A minibinder against a bacterial lipoprotein-sorting protein

The target is a bacterial outer membrane lipoprotein-sorting protein. The site is mostly strands and loops, with charged side chains beside a hydrophobic patch, and the binder is a helical protein of 70 residues. Every structure and binding effect here is computed, not measured.

Target sequence: MNIRKTLLTAALLAGAGVAAAAGTAPPAAAPNADTLMRAVRARNDGRDVYSDVKLVLVDERGGRRVRELRYLQKDYGADEKLTLYFTTPNDVRGVGFQSFTYDERAGRSDDQWIYLPAFRQVRRIASADKRGSFMGSEFSYIDLEKLRVTDYRQRTTGEATVLGRACWTVERTPVNDEVIARTGYHKTVVWVDKATNVVLKQTYYDAKGILFKQMDVARVEQVGGIWTVMQSDMHDRVSNKRSSLVFSNVRYDVGLADKLFAQSILKTGVGDADLPAVR

Starting binder: DEERFLDEDIDENLNVFKLFLKGISEEEIREAFDRFIEQATPDLAEEFKRRYSRRWRRFYRELLEERDRR

Swap in p.Glu12Asp and the binder ends up a stronger binder, by prediction. On its first helix, Glu12 forms salt bridges with target Arg65 and Arg67 and rests against Gly136. The shorter aspartate keeps the charge and all these partners, so the contacts don't explain the gain. Asp12 is carried forward.

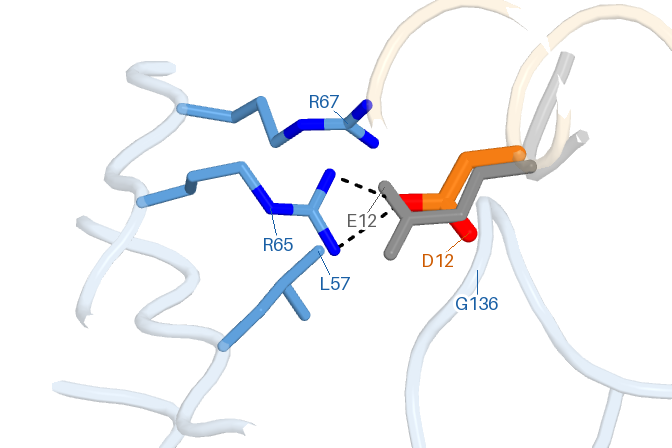
Binder p.Glu12Asp near target Arg65, Arg67 and Gly136, with the old side chain gray, the new one orange and target residues blue. Here and below, any dashes link polar atoms that lie close in one sampled model; some don't hold up in repeat predictions, and the text doesn't count them.

With p.Asp12Arg/p.Glu66Pro, the predicted interaction is essentially unaffected. Arg12 gives up the salt bridges and lies against target Leu57 and Gly136, while binder Phe5 gains contact with target Gly63 and Arg64. Position 66, on the third helix, has no lasting target contact either way. New packing may offset the lost charge pairing. Neither replacement is kept.

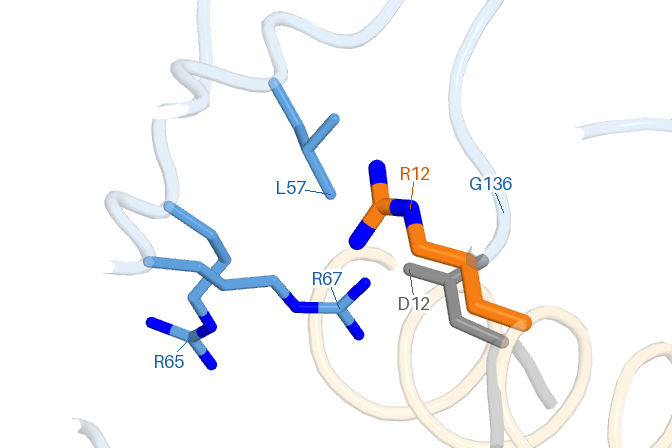
Binder p.Asp12Arg beside target Leu57, Arg65, Arg67 and Gly136.

The p.Arg4Gln/p.Phe20Leu/p.Glu66Val variant will presumably bind far more weakly than the best design so far. Phe20, late in the first helix, nestles among target Ile114, Tyr115, Leu116, Phe119, Gln121 and Arg123, with a backbone hydrogen bond to the last. Leucine reaches only Leu116, Phe119 and Arg123, and loses that bond. Binder Gln4 just grazes target Arg61, and Val66 stays clear. I suspect the missing ring, though it is not changed alone.

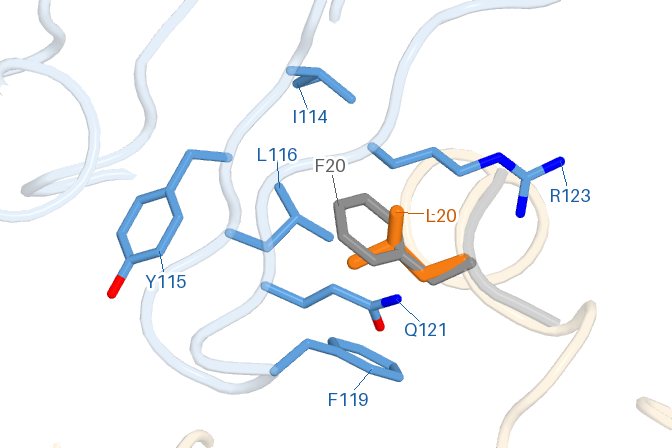
Binder p.Phe20Leu among target Ile114, Tyr115, Leu116, Phe119, Gln121 and Arg123.

Under p.Phe5Leu/p.Glu8Gln/p.Phe36Gln, the interface is predicted to become stronger. Binder Glu8 pairs with target Arg65 but sits uncomfortably near the like-charged Asp59; neutral glutamine hydrogen-bonds to both. Leu5 touches target Gly63 as well as Arg65. On the second helix, Gln36 replaces a ring lying against target Asp91 with a hydrogen bond to its backbone. Amides plausibly suit these polar surroundings, although the credit can't be divided. Binder Asp12 loses its bridge to target Arg67, but all three replacements are carried forward.

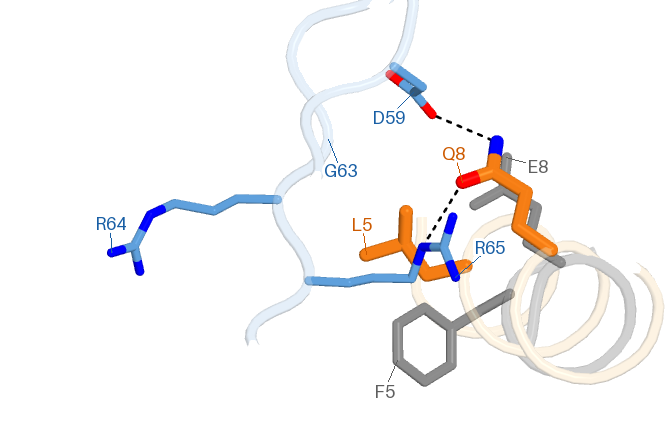
Binder p.Glu8Gln and p.Phe5Leu against target Asp59, Gly63, Arg64 and Arg65.

If p.Leu5His/p.Gln8Arg/p.Arg35Trp is engineered into this binder, the target is expected to find it a looser partner. Arg8 gains salt bridges with target Asp59 and Glu60, but abandons the hydrogen bond to Arg65 and approaches the positive Lys241. His5 loses target Gly63. On the second helix, Trp35 leans on target Pro117 and Ala118 without arginine's hydrogen bond to the Ala118 backbone, and binder Gln39 loses its bonds to the backbone of target Asn90 and Arg93. The new bridges apparently don't cover these losses.

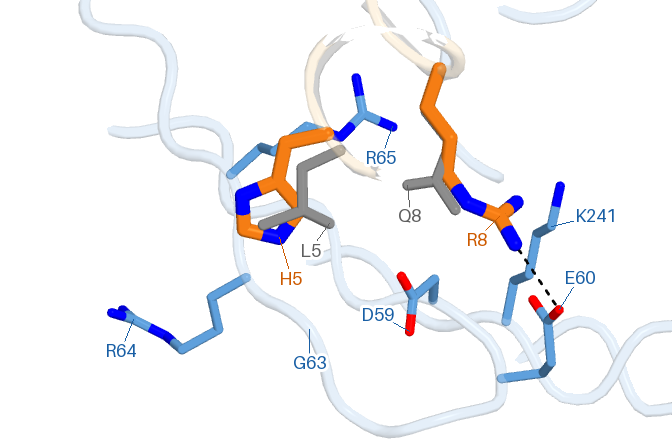
Binder p.Gln8Arg and p.Leu5His near target Asp59, Glu60, Gly63, Arg65 and Lys241.

If I had to sum up the prediction for p.Arg4Glu in a word, it'd be worse. Arg4, early in the first helix, sits against the like-charged target Arg61, so reversing its charge looks attractive. But in the best design so far it also bridges to target Asp59. Glutamate holds on to neither, suggesting that the bridge and packing outweigh the repulsion.

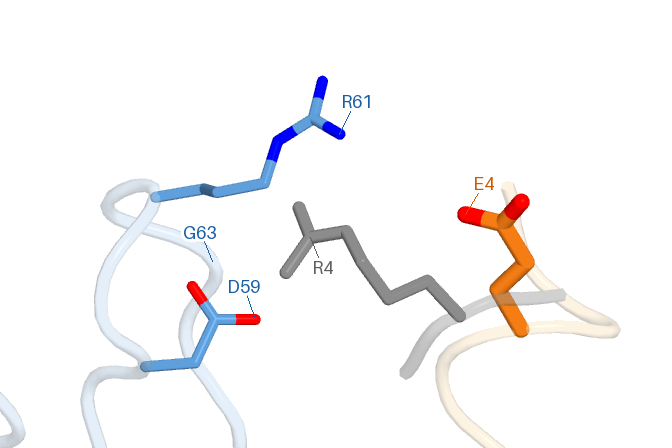
Binder p.Arg4Glu near target Asp59, Arg61 and Gly63.

Swap in p.Arg4Lys/p.Asp12Asn/p.Phe17Tyr and the modelled binder ends up much weaker. Lys4 stays near target Arg61 but misses Asp59, and uncharged Asn12 loses the bridge to target Arg65. Tyr17 keeps target Leu116 and Phe119 but loses Ala118, perhaps because its hydroxyl sits poorly in a nonpolar patch. Binder Gln8 also loses its hydrogen bond to target Arg65. Each replacement looks conservative, and any could contribute.

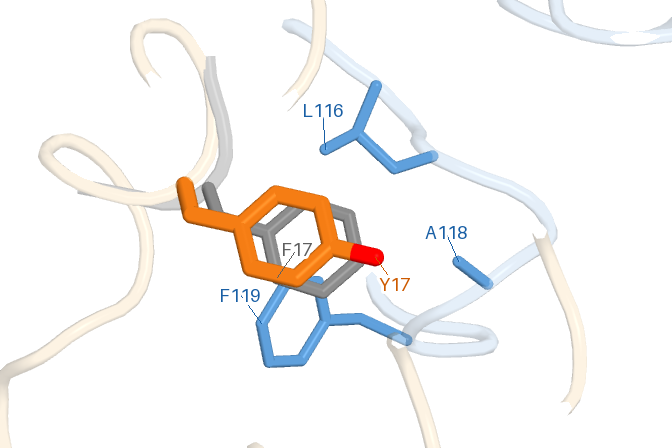
Binder p.Phe17Tyr against target Leu116, Ala118 and Phe119.

With p.Ala40Gly/p.Pro42Tyr, the predicted interaction benefits. Both positions lie late in the second helix. Ala40 rests on target Asp91, whereas glycine only brushes Asn90 and Asp91; position 42 skims target Asn90 before and after. The gains appear elsewhere: binder Glu28 hydrogen-bonds to target Gln121, and binder Tyr52 meets target Asp91. Removing a methyl group and a rigid proline may let the helices settle differently. Both replacements are carried forward.

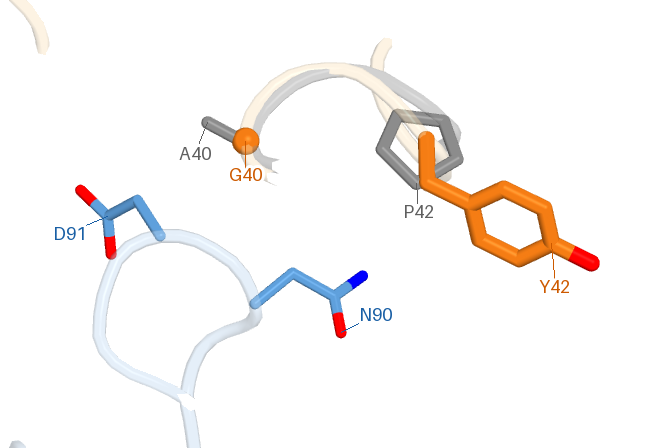
Binder p.Ala40Gly and p.Pro42Tyr beside target Asn90 and Asp91.

The p.Lys22Pro/p.Tyr42Ala variant is expected to bind far more weakly than the best design so far. Lys22, in the loop after the first helix, makes a backbone hydrogen bond to target Arg123. Proline, which has no amide hydrogen and restricts the backbone, loses that contact. Ala42 skims target Asn90 as tyrosine does, but binder Asp43 no longer hydrogen-bonds to it.

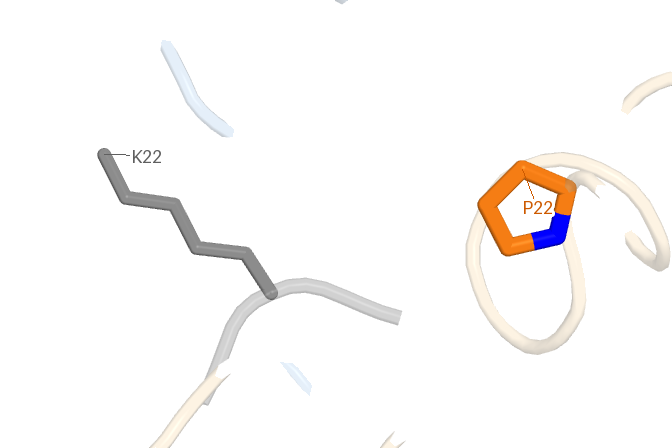
Binder p.Lys22Pro, with the old binder laid onto the new pose and no target residue close enough to draw.

Under p.Leu14Gln, the predicted interface becomes much weaker, and the binder can no longer be placed reliably. Leu14, in the first helix, has no persistent target contact, so no lost contact explains this. Perhaps it supports the binder's own hydrophobic packing, which a polar amide would unsettle.

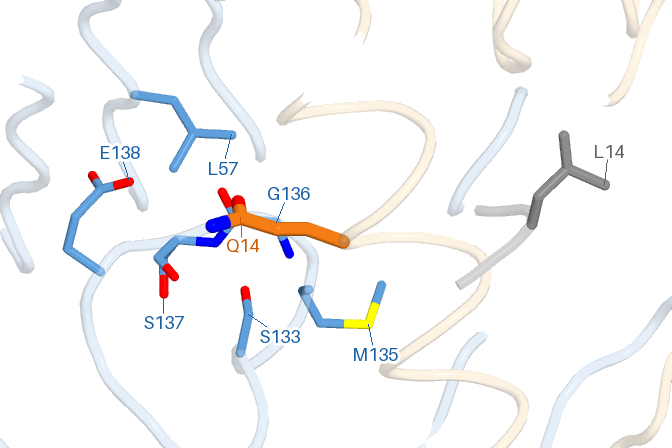
Binder p.Leu14Gln, laid onto the earlier design's pose, near target Leu57, Ser133, Met135 and Gly136.

If p.Asp9Ser/p.Val16Ile is engineered in, the target should find the binder a looser partner, by prediction. Asp9, on the first helix, bridges target Arg65 and Arg67 despite lying near the acidic Asp91; serine hardly reaches any of them. Ile16 meets target Leu116 and Met135 just as valine does. The hydrogen bonds from binder Gln8 to target Arg65 and binder Glu28 to target Gln121 also disappear. The lost carboxylate is the likelier cause.

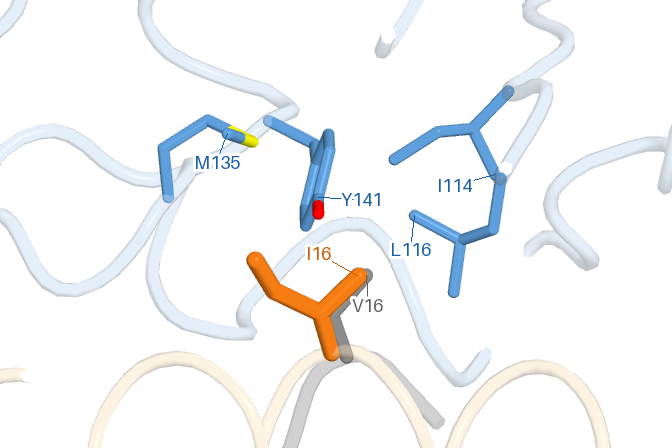
Binder p.Val16Ile among target Ile114, Leu116, Met135 and Tyr141.

For p.Lys22Pro alone, I'd sum up the prediction as much worse. No trustworthy arrangement of the complex emerges. Proline therefore does serious damage even with binder Tyr42 intact, probably by distorting the loop that bonds to target Arg123.

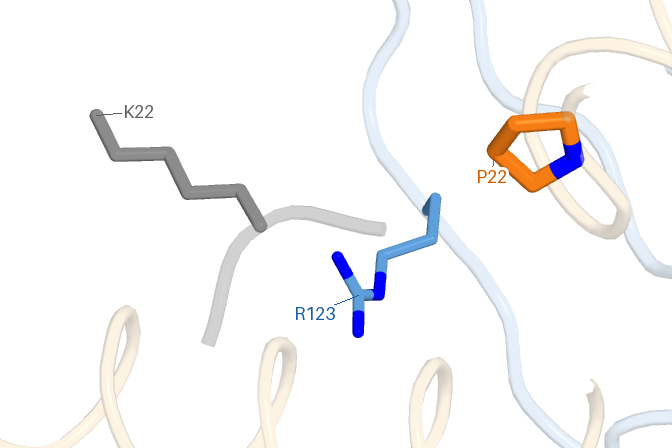
Binder p.Lys22Pro, laid onto the earlier design's pose, beside target Arg123.

Swap in p.Phe20Ala/p.Ile24Phe/p.Arg35Gln and predicted binding ends up far weaker. Ala20 retains only target Phe119. Phe24, in the loop, extends isoleucine's contact with Phe119 to target Gln121 and Arg123, but leaves Ile114, Tyr115 and Leu116 out of reach. Gln35 loses the hydrogen bond to the target's Ala118 backbone. As with leucine at position 20, an underfilled patch is a plausible explanation, though again not an isolated one.

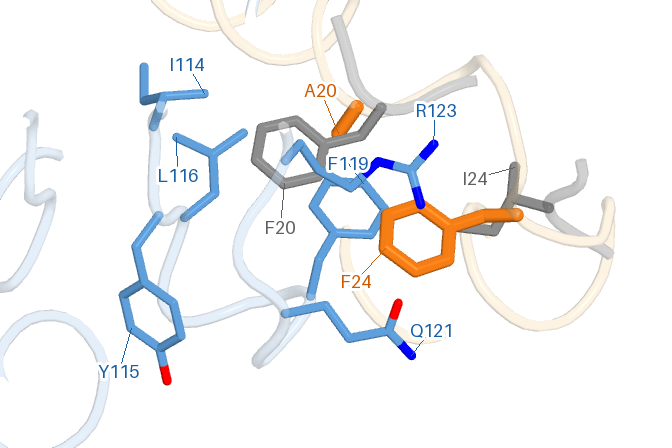
Binder p.Phe20Ala and p.Ile24Phe by target Ile114, Tyr115, Leu116, Phe119, Gln121 and Arg123.

With p.Asp9Ser/p.Ile24Gln, the modelled interaction suffers. Gln24 keeps contact with target Phe119 and hydrogen-bonds to Gln121, while binder Glu28 loses its own bond there. Ser9 again forfeits both arginine bridges. Two different companions with a similar result point toward the serine, without proving it.

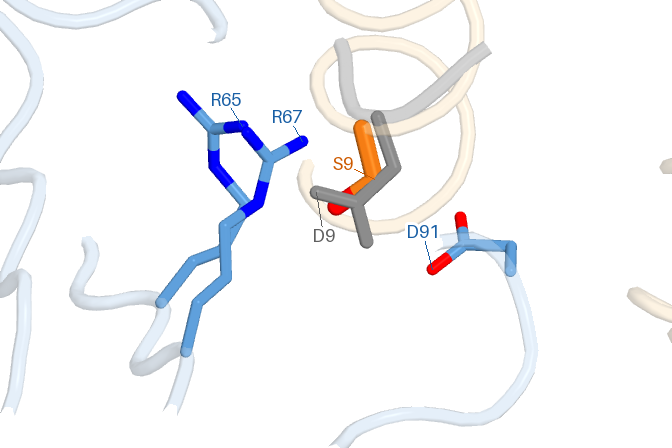
Binder p.Asp9Ser near target Arg65, Arg67 and Asp91.

The best design overall carries p.Phe5Leu/p.Glu8Gln/p.Glu12Asp/p.Phe36Gln/p.Ala40Gly/p.Pro42Tyr. It is predicted to bind far better than the start, with a confidently modelled interface.

Final binder: DEERLLDQDIDDNLNVFKLFLKGISEEEIREAFDRQIEQGTYDLAEEFKRRYSRRWRRFYRELLEERDRR

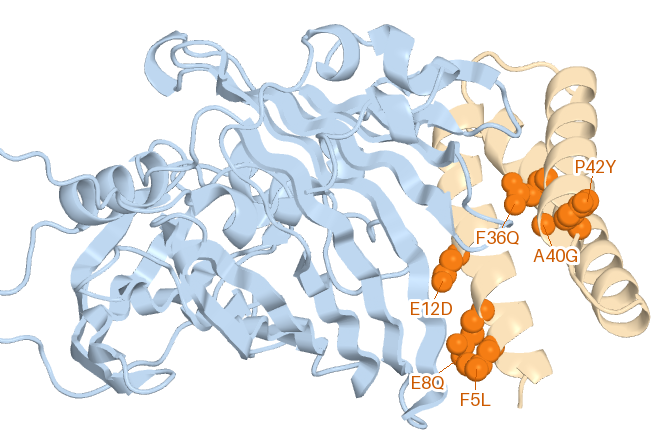
The final complex, target pale blue and binder pale orange, with side chains that differ from the start as orange spheres.

The predictions favor a hydrophobic face on the binder, made of Val16, Phe17, Leu19, Phe20 and Ile24, covering the target around Ile114, Leu116, Phe119 and Met135, with a full aromatic ring at position 20. Along the charged stretch they favor binder Arg4 opposite target Asp59, a neutral amide at 8 between target Asp59 and Arg65, and aspartates at 9 and 12 facing the target's arginines, though the charge at 12 appears negotiable. On the second helix they favor Arg35, Gln36 and Gln39 bonding to the target's backbone, with Gly40 and Tyr42 as a pair. They argue against glutamate at 4, glutamine at 14 and proline at 22, each tested alone, and, less directly, against serine at 9 or a smaller side chain at 20.